Target, a TIGR03618 family F420-dependent PPOX class oxidoreductase from Actinomycetota: MSWERIKAMASEPNFAVLSTLMPDGRPQSQLMWIDAEESCLVVNTEVHRRKYRNVVADPRVTVTVFDRTDPYRYVEGRGEVVEIIHGDRARAHIDELSEKYRGKPYDAEIKSTRVMLRIRLDRIVPGNTD

Starting design, a 90-residue minibinder: PEDVDFSNPEEYAEYMDELAEENEGGDPDDQGVEFYEYKFEFEDGDYIIVNIFIERDEENGLVYIDIHILDSKGKIIPYRFIIPVPKKKK

The two are predicted to dock like this:
Amino acid sequence: MSWERIKAMASEPNFAVLSTLMPDGRPQSQLMWIDAEESCLVVNTEVHRRKYRNVVADPRVTVTVFDRTDPYRYVEGRGEVVEIIHGDRARAHIDELSEKYRGKPYDAEIKSTRVMLRIRLDRIVPGNTD
Amino acid sequence: PEDVDFSNPEEYAEYMDELAEENEGGDPDDQGVEFYEYKFEFEDGDYIIVNIFIERDEENGLVYIDIHILDSKGKIIPYRFIIPVPKKKK
């Protein structure tokens, strides 16, 4: 199933590209750490970032998750940010992502409030996954 | 960076992890935006966070002021103010 596939890829330390909509409707795309919950993908960012302002204004996003060692193994998901979480849970989440990707708690400077973006996908487009 | 061996999986993965951290370098689209963040805590442990973004649109003679209020229960309330500034007409 397409959800199970993108969820599995996002649960591993694979790379993801998050695309958000700028005020003029053009996309912005950035490489992000990612994980997944039972029914949504989750990314973490800071409130001073353009991508945060983009999703507050327009929650539509695209996420492409691709294999860490073979970028032609990928899955694209289209959907919306359905929940923005801050506070202690979001602060703990960036540590969880850092543990997954780097094997240690997040140790870089935090310049503004961290937020989790919960993304529910309404369309999953399989790419070259094998 | 020019010393990274992209055919070596370990070096490639480390380089990609650094790029995915983007959060330390900053987004070029953040340039030219003034940003302020203030946290106000109340005696009962509730709080609000006020984020202020100031952007200039020099071509159209406008200043945008976005104010986002985040409360301890997860509510986000955005406000936008658009302020015209005088510009010389031709």

The binder's first helix lies against the target's Phe15, Leu31 and Arg68. An acidic binder loop meets target Gln28, Arg49 and Arg50, while the binder's strands cover target Val47, Arg53, His86 and Thr113. All structures and binding effects here come from computation, not experiment.

## Positions 10 and 53

Q: What do E10D and F53Y do together?

A: The candidate underperforms the starting design badly in silico, with no reliable placement on the target. Binder Glu10 has no stable contact, while Phe53, on the second strand, rests against target Val47, His48 and Arg53. Tyrosine adds a hydroxyl there, but neither swap can be singled out.

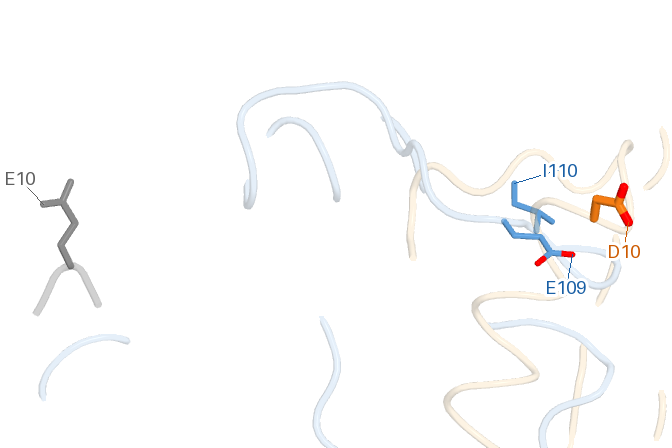
E10D overlaid on the earlier pose near target Glu109 and Ile110, with the old side chain gray, the new one orange and target residues blue. Throughout, dashed lines are the polar contacts of just the one model drawn; the text goes by what most predictions agree on, which may be fewer bonds.

## Position 35

Q: How does F35L fare on the first strand?

A: It underperforms by a wide margin in silico, and its pose is uncertain. Binder Phe35 spans target Val47, His48 and Ser112. Leucine is hydrophobic too, but probably cannot cover that patch as a broad, flat ring does.

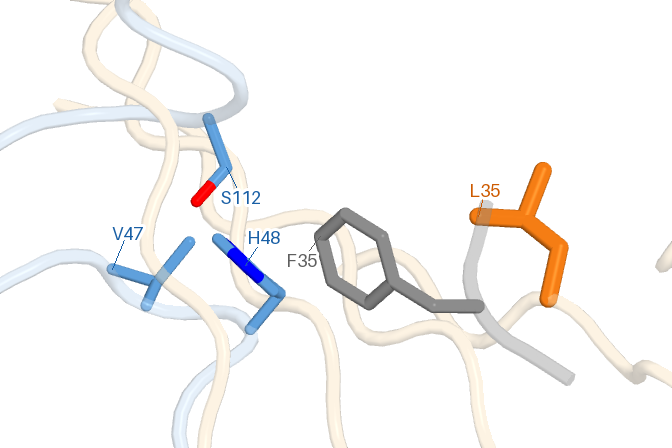
F35L overlaid on the earlier pose beside target Val47, His48 and Ser112.

## Position 26

Q: What follows from G26S in the binder's loop?

A: In silico, it is level with the incumbent, the best design so far. Neither glycine nor serine holds a lasting contact. Elsewhere, binder Tyr47 gains a hydrogen bond to target His86 and binder Asp17 loses its salt bridge to target Arg68, changes that may offset each other.

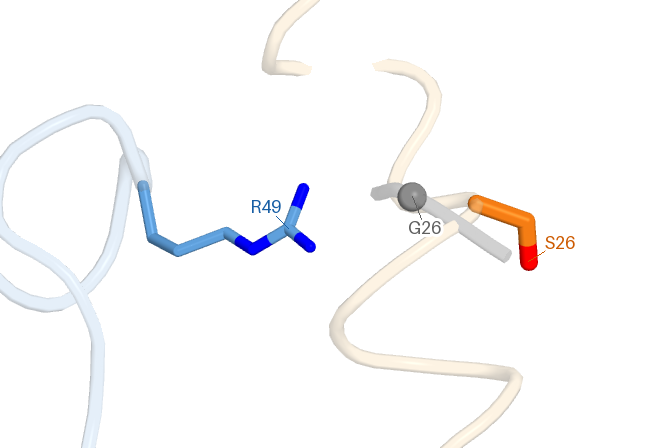
G26S near target Arg49.

## Position 19

Q: Does L19I in the first helix matter?

A: The computed result barely moves. Isoleucine leans on target Leu31 just as leucine does, so this hydrophobic contact seems to accept either shape.

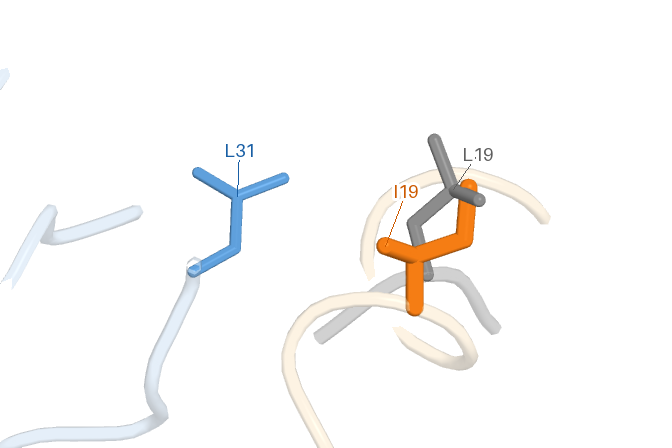
L19I beside target Leu31.

## Positions 30 and 37

Q: What happens with D30L and E37D?

A: The pair falls far short of the incumbent in silico, leaving no dependable pose. Binder Asp30 forms a salt bridge with target Arg49 and a hydrogen bond to target Arg50's backbone, and a leucine side chain can make neither. Binder Glu37 hydrogen-bonds to target Thr113, which a shorter aspartate may not reach. Either loss could be responsible.

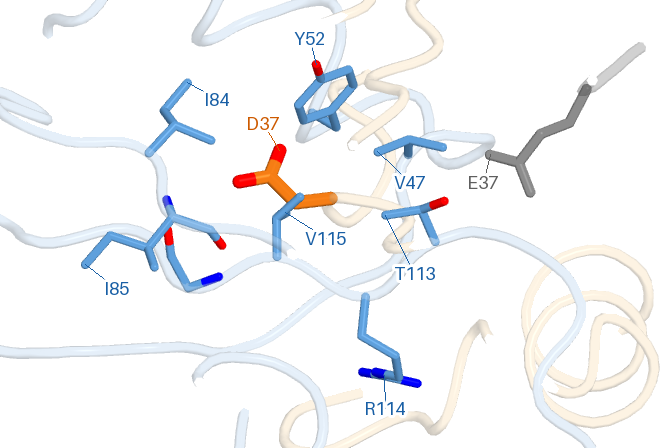
E37D overlaid on the earlier pose, with target residues including Val47, Thr113 and Arg114.

## Positions 26 and 27

Q: How does the loop take G26Y with D27K?

A: This candidate underperforms sharply in silico and finds no convincing placement. Binder Asp27 hydrogen-bonds to target Gln28 and Gln30. Lysine reverses its charge near target Arg49 and Arg50, while tyrosine adds bulk where glycine has no firm contact. Repulsion and crowding are both plausible.

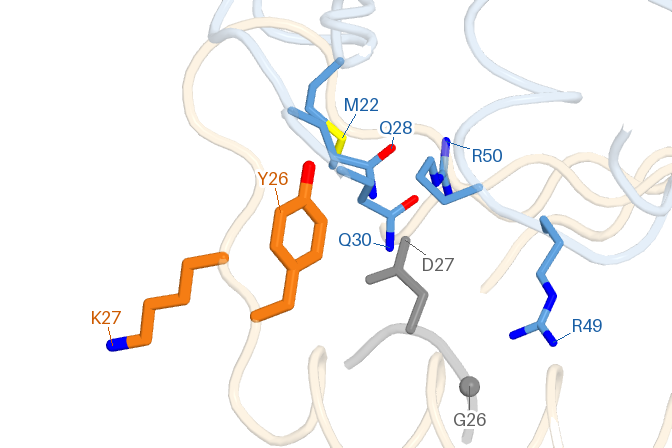
G26Y and D27K overlaid on the earlier pose near target Gln28, Gln30, Arg49 and Arg50.

## Position 13

Q: What comes of A13D in the first helix?

A: It ties with the incumbent in silico. Binder Ala13 rests against target Arg68, and aspartate turns that contact into a salt bridge. An exposed ion pair may add little, since water already solvates both charges well.

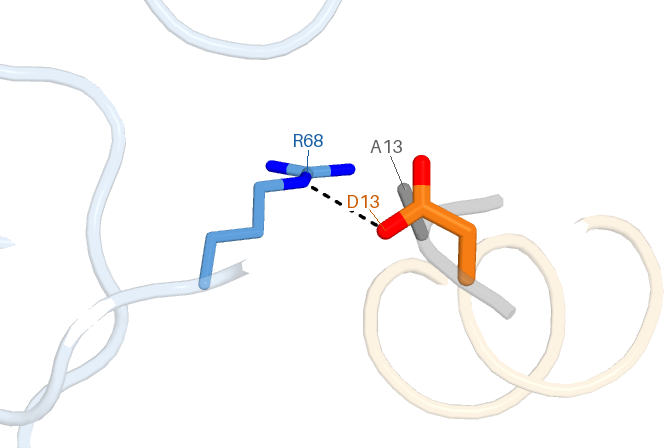
A13D beside target Arg68.

## Positions 68 and 70

Q: Where do H68Q and L70M, on the third strand, leave the design?

A: It underperforms in silico, and the pose is in doubt. In the incumbent, binder His68 touches target Val56 and binder Leu70 touches target His86. Both replacements are more flexible and may fit less snugly, though their effects cannot be separated.

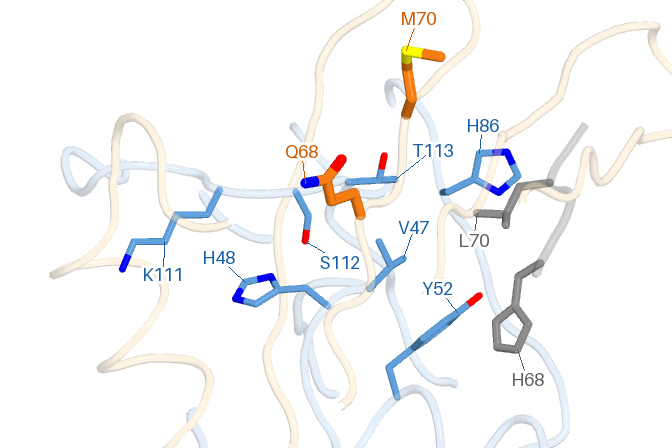
H68Q and L70M overlaid on the earlier pose, with target residues including Tyr52 and His86.

## Positions 10 and 66

Q: What about E10D with D66E?

A: The candidate outperforms in silico and becomes the incumbent, carrying both swaps forward. Binder position 10 stays clear of the target, while Glu66 keeps the third strand's salt bridge to target Arg53. Binder His68 now touches target Tyr52 and Arg53, binder Tyr47 hydrogen-bonds to target His86, and binder Arg80 no longer crowds the like-charged Arg53. Glutamate's longer reach may let the sheet settle, but neither swap is tested alone.

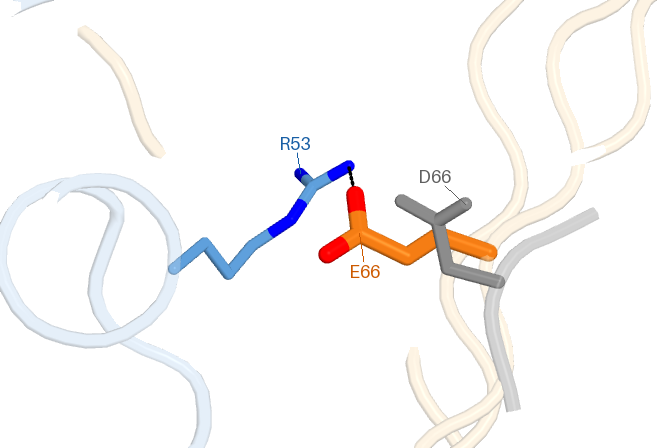
D66E beside target Arg53.

## Position 47

Q: How does Y47H do on the second strand?

A: It underperforms heavily in silico, without a trustworthy pose. Binder Tyr47 both lies against target His86 and hydrogen-bonds to it. Histidine is shorter and probably cannot do both jobs from the same backbone position.

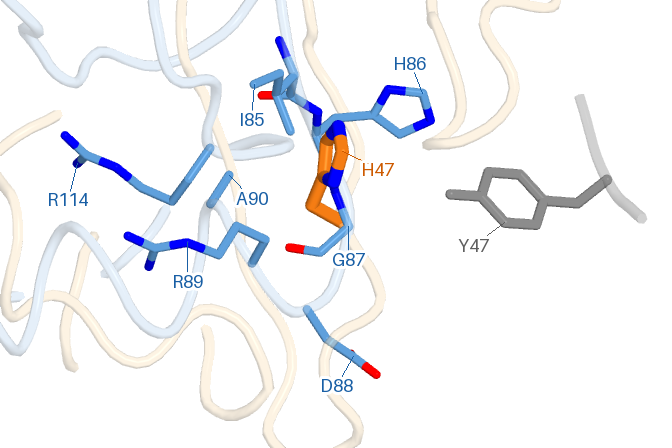
Y47H overlaid on the earlier pose near target Ile85, His86 and Gly87.

## Position 51

Q: What does N51F do on that same strand?

A: It outperforms the incumbent in silico and is kept. Binder Asn51 touches only target Val47, whereas phenylalanine reaches Thr113 too. Binder Phe53 gains contact with target Tyr52, and binder His68 hydrogen-bonds to that tyrosine. Some contacts go, including binder Asp71's backbone hydrogen bond to target His86, but covering more nonpolar surface probably outweighs them.

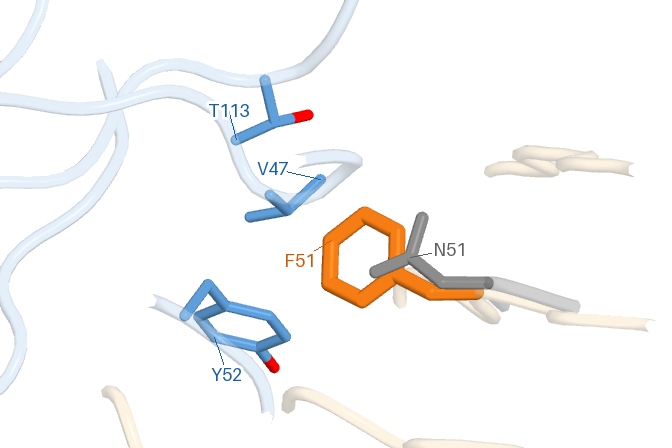
N51F with target Val47, Tyr52 and Thr113.

## Positions 26 and 31

Q: What is the effect of G26P with Q31R?

A: Together they outperform in silico, and both pass into the new incumbent. Binder Gly26 only grazes target Arg49, proline grazes Gln30 as well, and position 31 has no lasting contact before or after. The larger change is nearby: the binder's helix leaves target Leu31, binder Leu19 meets target Phe15, and the backbones of binder Ala20 and Glu22 hydrogen-bond to target Trp33. Proline may restrain the loop in a helpful shape, though the credit belongs to the pair.

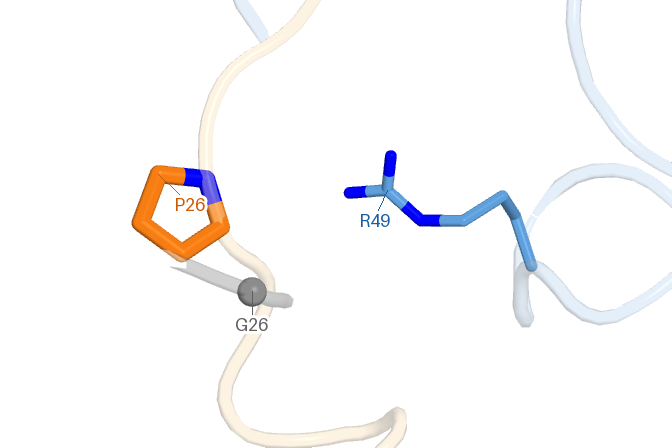
G26P near target Arg49.

## Positions 8 and 53

Q: How do N8D and F53Y compare with this incumbent?

A: They match it in silico. Binder position 8 stays off the target. Tyr53 keeps phenylalanine's contacts with target Val47, Tyr52 and Arg53, adding His48 and a hydrogen bond to Val47's backbone. Binder Glu66 loses packing against target Arg53, perhaps cancelling the benefit. The first candidate's poor showing therefore cannot mean that tyrosine never fits here.

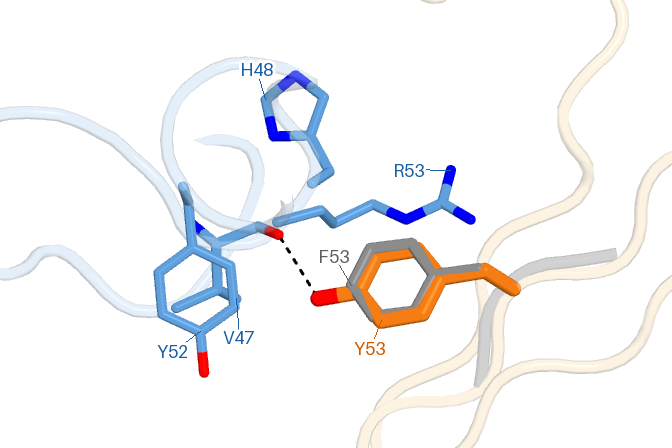
F53Y among target Val47, His48, Tyr52 and Arg53.

## Positions 11 and 53

Q: And F53Y paired with E11A?

A: Again the computed outcome is essentially unchanged. Neither glutamate nor alanine at binder position 11 engages the target. Tyr53 again bonds to target Val47's backbone, but drops its contact with target Tyr52, and binder Glu55 loses its salt bridge to target Arg50. The hydroxyl seems to trade contacts without net gain.

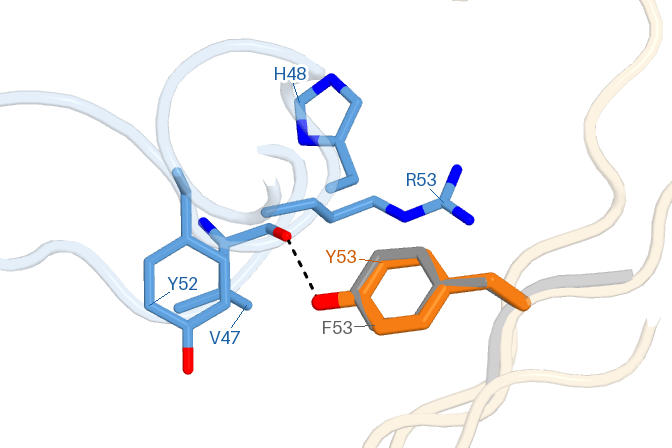
F53Y with target Val47, His48, Tyr52 and Arg53.

## Position 8

Q: What does N8D do alone?

A: It draws with the incumbent in silico. This binder loop position has no steady target contact as either residue. That suggests F53Y is also roughly neutral when the two are paired.

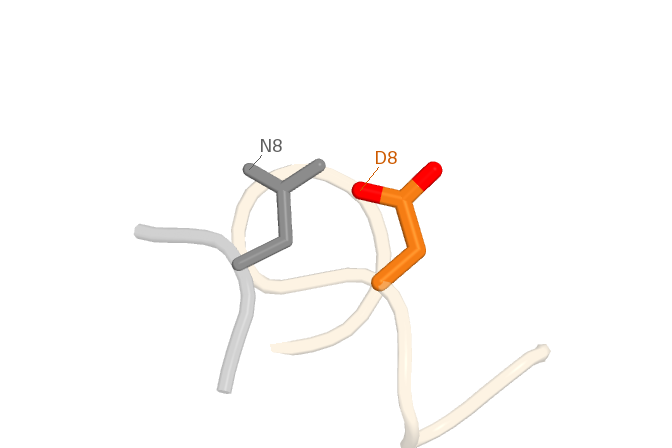
N8D, with the old binder overlaid on the new pose and no target residue near enough to draw.

## Position 71

Q: How does D71E fare on the third strand?

A: In silico it underperforms severely. Binder Asp71 only brushes target His86, and glutamate makes no stable contact. Elsewhere, hydrogen bonds vanish between binder Tyr47 and target His86, and between binder Glu37 and target Thr113's backbone. The sheet may shift, but the slight local contact does not explain so large a drop.

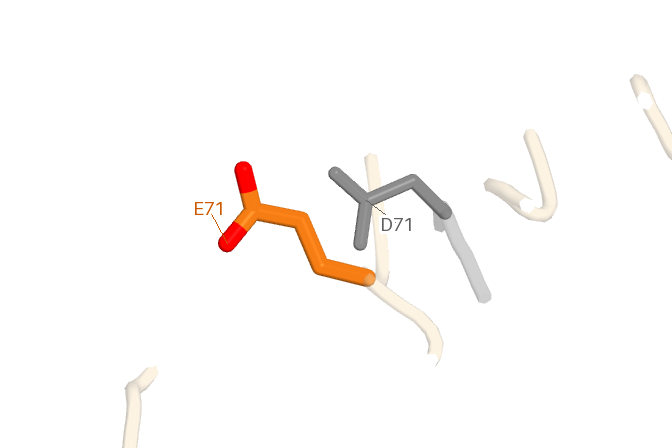
D71E, with no target residue close enough to show.

## Positions 23 and 53

Q: What results from N23F with F53H?

A: The candidate underperforms greatly in silico, with no credible pose. In the incumbent, binder loop residue Asn23 nestles against target Trp33 and Ile94, pairs backbones with Trp33 and hydrogen-bonds to target Asn44's backbone. Phenylalanine is bulkier and lacks the side-chain amide. Histidine meanwhile puts a smaller, more polar ring against target Val47, Tyr52 and Arg53. Either swap could do the damage.

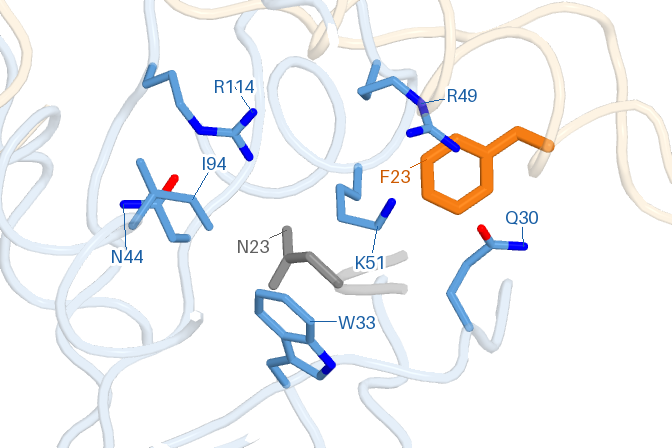
N23F overlaid on the earlier pose, with target residues including Trp33, Asn44 and Ile94.

## Positions 19 and 23

Q: What do L19F and N23L bring?

A: They underperform the incumbent in silico. Binder Phe19 loses leucine's contact with target Phe15, and Leu23 gives up asparagine's hydrogen bonds to lie against target Leu31. Binder Glu22 loses its bond to target Trp33, and binder Glu24 its bond to target Thr45. New packing earlier in the helix apparently fails to compensate. Both candidates with a hydrophobic residue at 23 suffer, suggesting a need for polarity, though each carries a second swap.

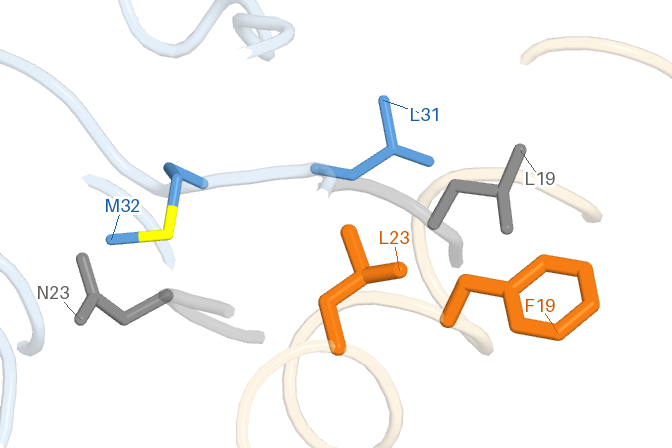
L19F and N23L near target Leu31 and Met32, with the old binder overlaid on the new pose.

## The resulting design

The best design carries E10D, G26P, Q31R, N51F and D66E. It far outperforms the start in silico, and its interface is predicted with confidence.

Its sequence: PEDVDFSNPDEYAEYMDELAEENEGPDPDDRGVEFYEYKFEFEDGDYIIVFIFIERDEENGLVYIEIHILDSKGKIIPYRFIIPVPKKKK

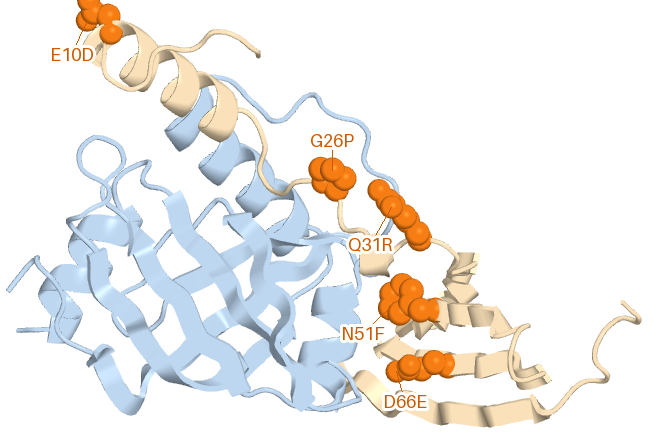
The final complex, with the target pale blue, the binder pale orange and the side chains that differ from the start as orange spheres.

## What this target wants

The predictions favor aromatic cover around target Val47, supplied by binder Phe35, Phe51 and either phenylalanine or tyrosine at 53. Target His86 is well served by binder Tyr47, with Leu70 alongside, and binder His68 sits against target Tyr52, Arg53 and Val56.

Around that core, the modelled interface pairs the target's positive charges with binder acids: Glu24 with target Arg49, Lys51 and Arg114, Asp30 with Arg49, Glu55 with Arg50 and Arg53, and Glu66 with Arg53. Binder Asp27, Glu37 and Asn23 supply hydrogen bonds to target Gln28, Thr113 and Asn44, respectively. Pro26 is favored together with Arg31, whereas the swaps tried at binder positions 8, 11 and 13 make little computed difference.

The predictions argue most directly against shrinking binder Phe35 or Tyr47 and against lengthening Asp71. Less certainly, because the evidence comes from paired swaps, they discourage hydrophobic residues at 23 or 30, a positive charge at 27 and a shorter acid at 37.